The target is an HPt domain-containing protein from Pseudorhodoferax sp. Leaf274.

Target sequence: MPVSFSLGLYRCVRDPALYMRLLMRFLTTRLTMPQDIHRLWSQGEQEEARRVVHSAISSLGTIGALPLADVARALHVAMSSDPAGVPAQLDAFTREHALAVAAIRQYVERQG

Starting binder: DDDDFIEKAAKLLKKIRRARRELERMEKRGDGNPKEVRKLRKELNKLHEDLLDIFFDPDDDFERRRRRRR

The predicted pose of the binder on its target:
């Protein structure tokens, strides 16, 4: 399950309007996130790529996107201490991100 | 970083819960001043927007290069 909507709603103080707004904000601002991280990393802006990945871990976990938060954490670790592992972790991040986006779109459609 | 996000998010979530409970009390009593209800709804909306910006800032890095246009 790429997103636990029950956990995310609970962590957002069981406020359905807030949770829906958070999910929609994710869809409008983080849709191209894997491409942006890849671009930053490949263009030598590695500190910024690492910062972007790091900043997402807690927010993704809080909305309930646990597998995505886990691969974001692994990607951040690789960016910090194992650069050779970054391509594999970025591939995993890209896959989980696509799964989370699909699940969130479906959830938003059902609620709306 | 992580601690800063957690602290800011927790503070905002607490304020949101508090504001929502107060709004519920006003609705349950049925005698809430319309001006006060409108003020509280505005406050709640602002708190929502602040939290959204902490979670998913629309001006994050892939948007930072475009902020100069505004």
């Amino acid at each position: 399950m790429p997103v636990s909507f029950s956990l995310g709603l609970y962590r957002c103080v069981r406020d359905p309007a807030l949770y829906m707004r958070l999910l929609m904000r994710f869809l409008t601002t983080r849709l191209t996130m894997p491409q942006d991280i890849h671009r930053l990393w490949s263009q030598g802006e590695q500190e910024e790529a690492r910062r972007v990945v790091h900043s997402a871990i807690s927010s993704l976990g809080t909305i309930g996107a646990l597998p995505l938060a886990d691969v974001a954490r692994a990607l951040h670790v690789a960016m910090s201490s194992d650069p050779a592992g970054v391509p594999a972790q970025l591939d995993a991040f890209t896959r989980e991100h696509a799964l989370a986006v699909a699940a969130i779109r479906q959830y938003v459609e059902r609620q709306g | 970083d992580d601690d800063d996000f957690i602290e800011k998010a927790a503070k905002l979530l607490k304020k949101i819960r508090r504001a929502r409970r107060e709004l519920e009390r006003m609705e349950k009593r049925g005698d809430g001043n319309p001006k006060e209800v409108r003020k509280l709804r505005k406050e709640l909306n602002k708190l929502h927007e602040d939290l959204l910006d902490i979670f998913f800032d629309p001006d994050d890095d892939f948007e930072r290069r475009r902020r100069r246009r505004r």

All structures and outcomes here are predictions from computer models of the interface, not measurements.

## Mutant 1

What happens when the starting binder takes R to Y at position 20 (helix 1), plus H to R at position 48 and F to L at position 55 (helix 2)?

Result: The mutant is predicted to diminish binding greatly. Y20 hydrogen-bonds to target D15, but lacks arginine's salt bridge there and its bond to the V13 backbone. R48 gives up histidine's hydrogen bonds to target D15 and R21, and sits close to R21, which may repel it. L55 no longer reaches target I63. Blame cannot be divided among the mutations, and the start remains the working design.

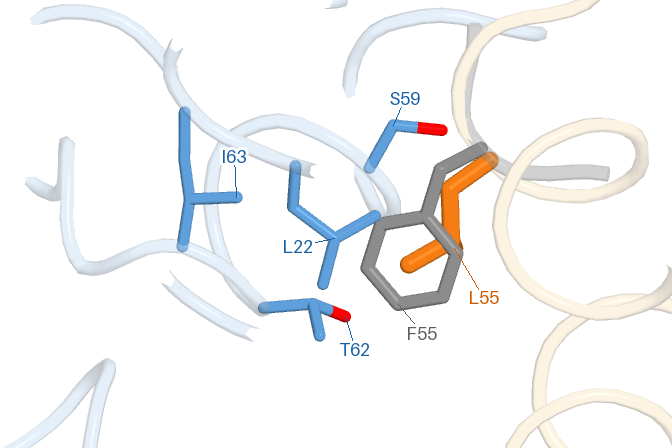
F to L at position 55 near target L22, S59, T62 and I63, with the old side chain gray, the new orange and target residues blue. Dashes in these pictures mark polar contacts in a single prediction; the description keeps to bonds found in a majority of the models.

## Mutant 2

How do R to Y at position 20 and H to R at position 48 fare with D to E at position 53, in helix 2?

Result: This combination ranks far lower. In the working design, R20 and H48 both engage target D15, and D53 forms a salt bridge with target R25. Disturbing these together may be too much, but the mutant's placement is too uncertain to read new contacts.

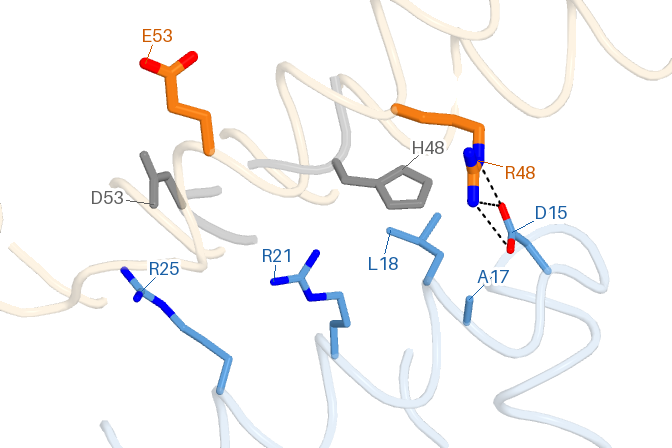
H to R at position 48 and D to E at position 53, with target D15, R21 and R25.

## Mutant 3

What follows from D to P at position 2 (helix 1), L to F at position 51 (helix 2) and F to Y at position 56 (the loop after it)?

Result: The set is predicted to be deleterious. Proline cannot keep D2's hydrogen bond to target H54. F51 adds contact with target L22, while binder F55 loses L22 and I63. Y56 gains target T29 but leaves S59 and I63, perhaps because its hydroxyl suits this largely nonpolar patch poorly.

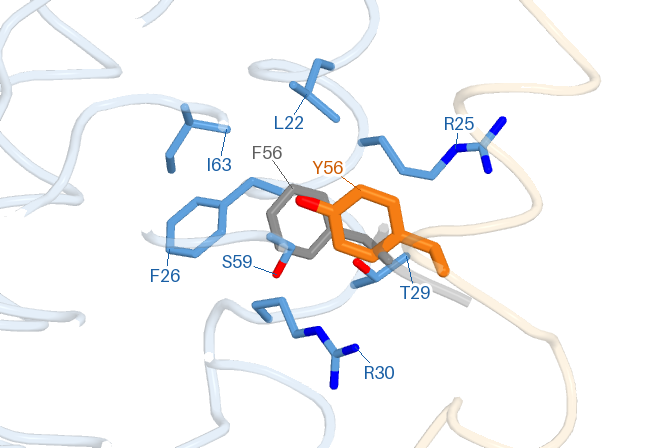
F to Y at position 56, with target F26, T29, S59 and I63.

## Mutant 4

Consider R to K at position 17 (helix 1), L to A at position 52 (helix 2) and F to L at position 55. What is the effect?

Result: Together they are predicted to boost binding, and this mutant becomes the working design. R17 only grazed target V13, and K17 has no stable contact here. A52 leaves target L22 but still lies against R21 and R25, adding a backbone hydrogen bond to R25. L55 keeps target L22, S59 and T62, and trades I63 for a backbone hydrogen bond to S59. Smaller side chains may let helix 2 settle more comfortably, though no mutation is isolated, and L55 also appeared in mutant 1.

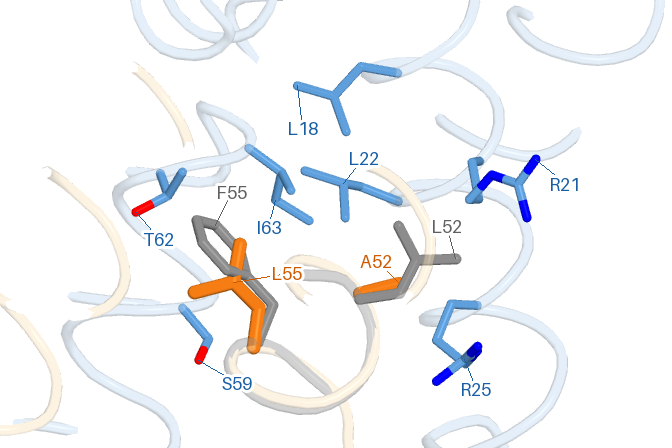
F to L at position 55 and L to A at position 52, with target R21, L22, R25 and S59.

## Mutant 5

On this background, what do F to T at position 5 (helix 1) and H to R at position 48 do?

Result: The pair ranks higher and is carried into the working design. F5 rested on target S58; T5 does not, but binder I6 takes up that contact. At position 48, a hydrogen bond to target D15 becomes a salt bridge, with packing on A17, L18 and R21 preserved. The charge pair is a plausible source of the gain. It did not form in mutant 1, so arginine's value seems to depend on its surroundings.

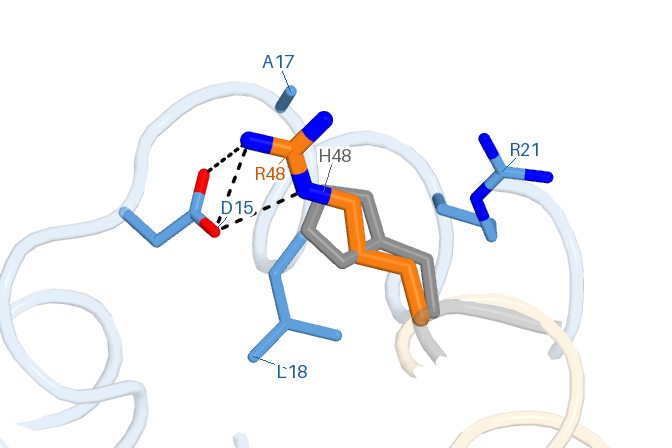
H to R at position 48, with target D15, A17, L18 and R21.

## Mutant 6

What comes of R to Y at position 20, R to G at position 21 (helix 1) and D to E at position 53?

Result: They are predicted to diminish binding. Y20 still touches target D15 but drops the hydrogen bond to the V13 backbone. E53 only brushes target R25, where D53 made a salt bridge. Position 21 has no lasting target contact before or after, although glycine can destabilize a helix.

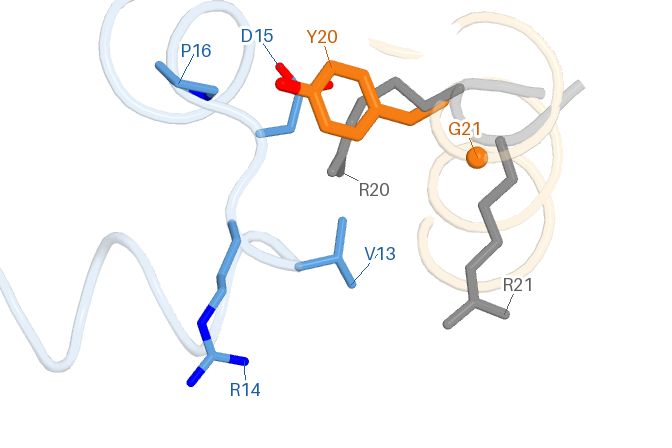
R to Y at position 20 and R to G at position 21, near target V13 and D15.

## Mutant 7

And R to Y at position 20 with D to E at position 53 alone?

Result: This mutant also ranks lower, so the glycine is not needed for a loss. Y20 lies on target D15 and P16, without the bond to V13, and E53 again fails to bridge to target R25. Glutamate keeps the charge, but its extra carbon may misplace it.

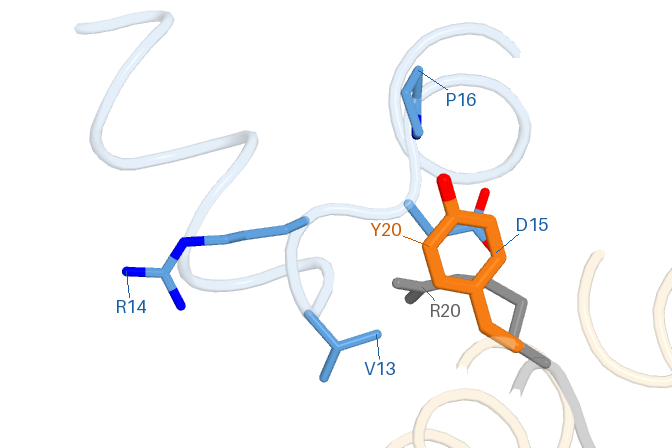
R to Y at position 20, with target V13, D15 and P16.

## Mutant 8

What is the effect of A to T at position 10 (helix 1) and P to K at position 34 (helix 2)?

Result: The pair is predicted to be neutral, and the working design stays. Neither position engages the target consistently, before or after. Binder I6 slips off target S58 at no evident cost.

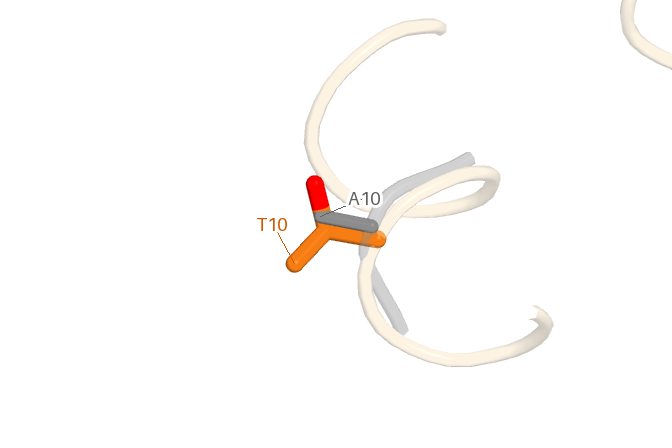
A to T at position 10, with no target residue close enough to draw.

## Mutant 9

How does the binder respond to R to Y at position 20, R to Y at position 48 and F to K at position 62, in helix 3?

Result: The mutations are predicted to be strongly deleterious. Y48 keeps its packing, but offers target D15 only a hydrogen bond in place of the salt bridge. Y20 loses the bond to target V13, and K62 loses phenylalanine's faint contact with target V52. The binder also shifts on the target. Removing both arginines beside the acidic D15 may account for the size of the drop.

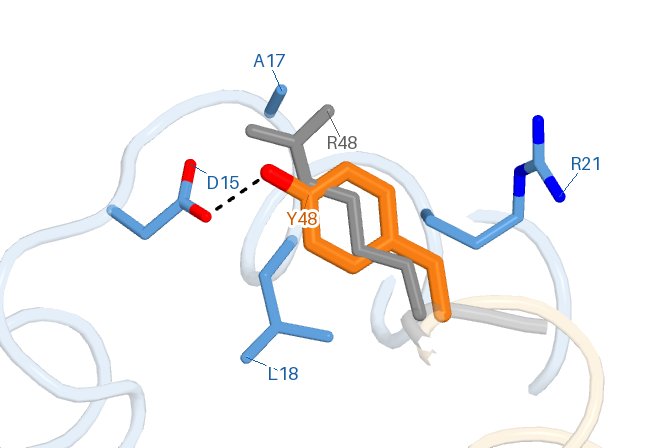
R to Y at position 48, with target D15, A17, L18 and R21.

## Mutant 10

What about I to L at position 16 (helix 1), R to K at position 20 and L to V at position 55?

Result: Though each is conservative, together they rank lower. Position 16 moves from the nonpolar target L18 to the charged D15, a poorer partner for leucine. K20 makes a salt bridge to D15 but misses the V13 backbone, while V55 keeps leucine's contacts. Elsewhere, helix 1 loses touch with target C12, H54 and S58, suggesting that it sits less snugly.

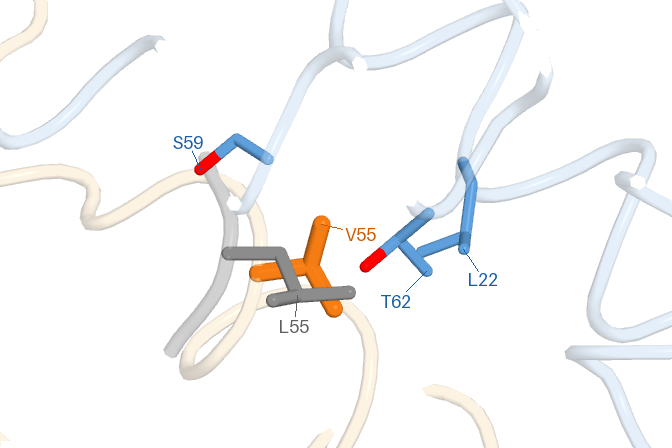
L to V at position 55, with target L22, S59 and T62.

## Mutant 11

What happens with I to V at position 16, A to L at position 52 and P to T at position 58, in the loop after helix 2?

Result: This set is predicted to diminish binding. The shorter V16 scarcely reaches target L18, and T58 abandons proline's packing on target R25. L52 regains target L22, but binder L55 loses it, and binder R48 ends up near the like-charged target R21. Bulk at position 52 may unsettle helix 2, consistent with mutant 4, though the other mutations could be responsible.

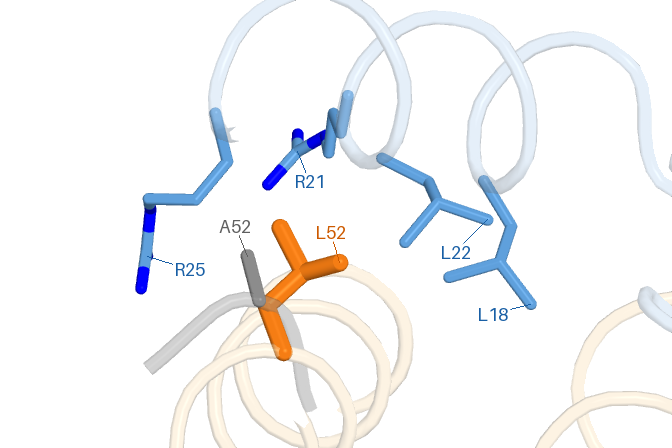
A to L at position 52, with target R21, L22 and R25.

## Mutant 12

Where does R to Y at position 20 lead when paired only with F to K at position 62?

Result: The mutant ranks lower, though less severely than mutant 9, which points to a further cost from replacing R48 there. Y20 again loses the bond to target V13, and K62 makes no regular contact. F62 only skimmed target V52, so contacts say little about its role.

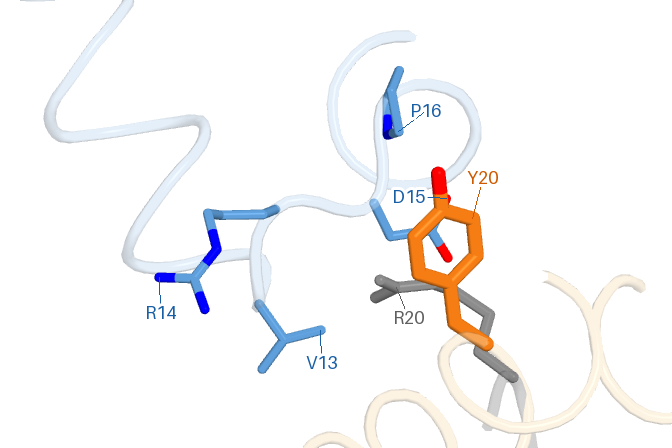
R to Y at position 20, beside target V13, R14 and D15.

## Mutant 13

What do A to H at position 9 (helix 1) and G to A at position 32 (the loop after it) bring?

Result: The ranking is essentially unchanged, and neither is kept. H9 just grazes target T62, and position 32 stays out of contact. Binder D2 and I6 lose packing on target H54 and S58, suggesting that these contacts contribute little.

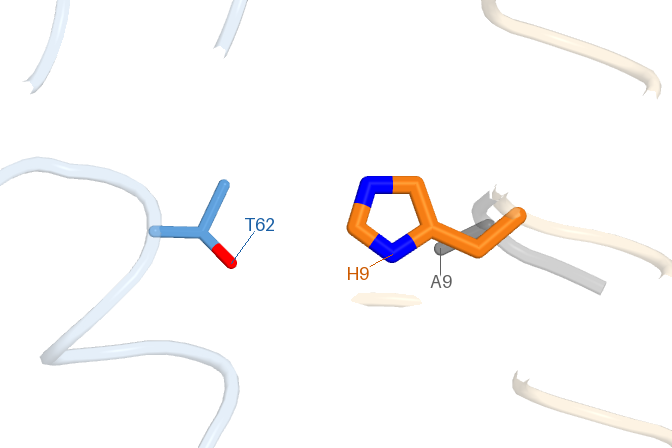
A to H at position 9, with target T62.

## Mutant 14

How does D to E at position 53 fare with F to K at position 62 and R to M at position 66, also in helix 3?

Result: The combination is predicted to be deleterious. E53 once more forfeits the salt bridge to target R25, and neither K62 nor M66 holds on to the target. The lost bridge is the clearest explanation, but K62 has also appeared only in lower-ranking mutants.

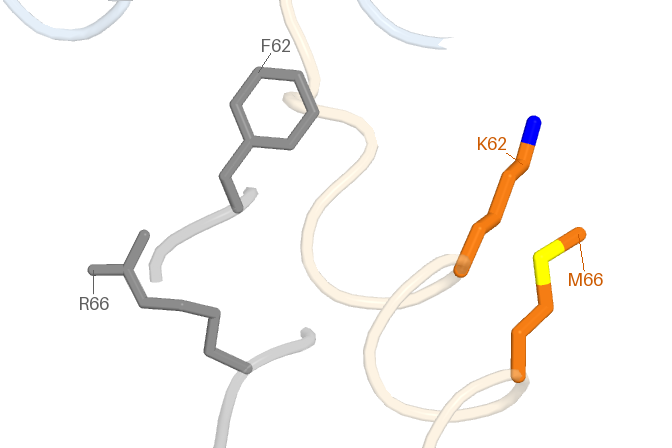
F to K at position 62 and R to M at position 66, with the old binder laid onto the new pose and no target residue near enough to draw.

## Mutant 15

What results from F to L at position 56, D to E at position 61 (in the same loop) and F to H at position 62?

Result: A large drop in binding is predicted. L56 gains target L22 but loses I63 and the backbone hydrogen bond to R25. Binder L55 also loses target L22 and its bond to S59. Positions 61 and 62 give up only marginal contacts, so the likeliest inference is that leucine cannot fill the space occupied by the ring of F56.

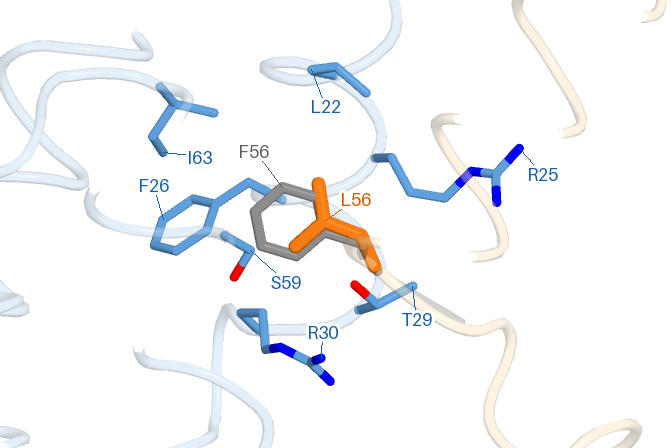
F to L at position 56, with target L22, R25, F26 and I63.

## Mutant 16

What is the outcome of E to G at position 49 (helix 2) and L to N at position 55?

Result: The pair ranks far lower. No reliable bound arrangement emerges, so only the old contacts can guide us. E49 formed salt bridges with target R21 and R25, which glycine cannot do. L55 lay against target L22, S59 and T62, where polar asparagine probably packs poorly. Either loss could matter.

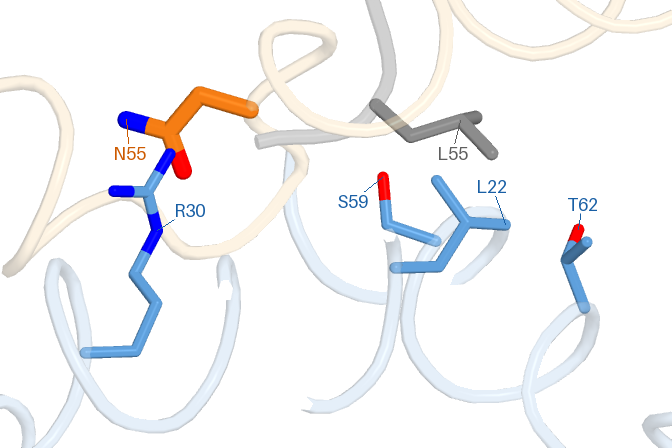
L to N at position 55, laid onto the earlier design's pose, with target L22, S59 and T62.

## Mutant 17

How do D to H at position 2, I to V at position 6 (helix 1) and D to E at position 61 compare with the working design?

Result: They are predicted to be neutral and are not adopted. H2 hydrogen-bonds to target H54 where D2 bonded to S58. V6 only brushes target S58, and position 61 remains peripheral. Binder F56 loses its backbone bond to target R25, so that bond appears dispensable.

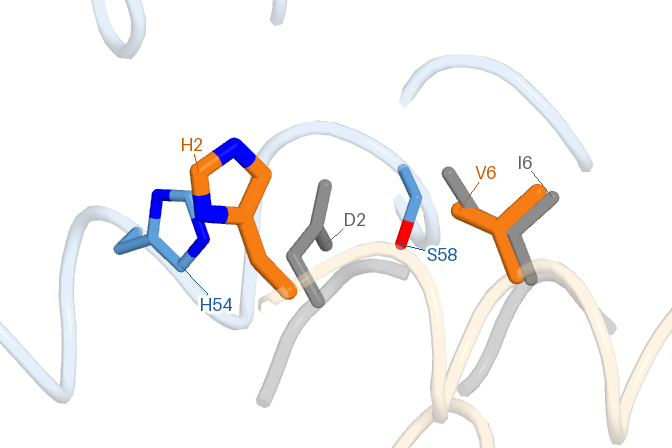
D to H at position 2 and I to V at position 6, with target H54 and S58.

## Mutant 18

What happens when R to Y at position 20 accompanies K to E at position 46, in helix 2?

Result: The mutant ranks about level, and the working design stands. Y20 loses the bond to target V13 as before, while position 46 has no persistent contact. Unless E46 compensates in some unseen way, tyrosine costs little here. That shifts suspicion toward E53 in mutant 7 and K62 in mutant 12.

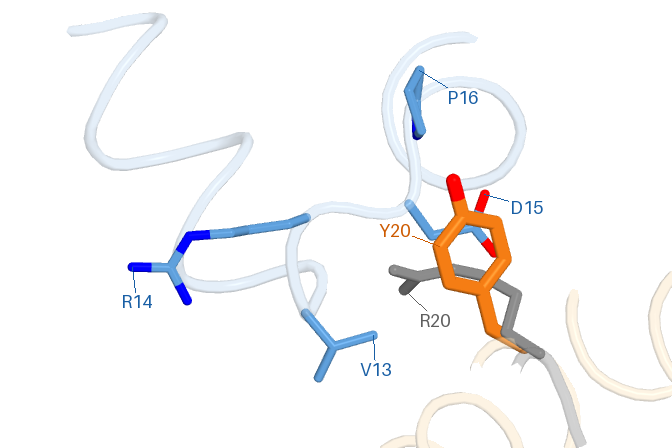
R to Y at position 20, near target V13, D15 and P16.

## What the predictions favor

The best design overall is mutant 5, which ranks higher than the start and has a confidently modelled interface. It carries T5, K17, R48, A52 and L55.

Final binder: DDDDTIEKAAKLLKKIKRARRELERMEKRGDGNPKEVRKLRKELNKLREDLADILFDPDDDFERRRRRRR

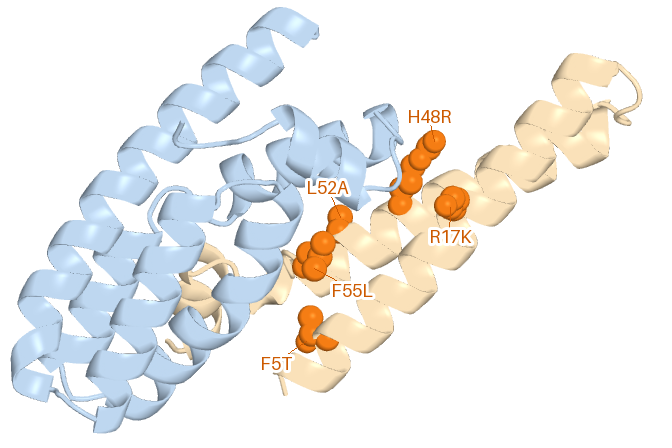
The final complex, with the target pale blue, the binder pale orange and side chains that differ from the start as orange spheres.

Helix 2 and the following loop carry most of the interface. The predictions favor matching the target's charges: arginine at binder position 48 for D15, glutamate at 49 for R21 and R25, and aspartate at 53 for R25. Between and beyond these, they favor a small alanine at 52, leucine at 55 against target L22, S59 and T62, and phenylalanine at 56 against target F26 and I63. Binder I16 and L51 supply nonpolar cover for target L18, and P58 rests on target R25.

Most mutations were tested in groups, so individual preferences remain inferences. The predictions argue against lengthening D53, replacing R48 with tyrosine, changing F56, or removing E49's charge while making position 55 polar. F62 is also best left alone, although its contacts do not explain why. Position 20 can tolerate tyrosine without gaining from it, and the start of helix 1 accepts modest changes.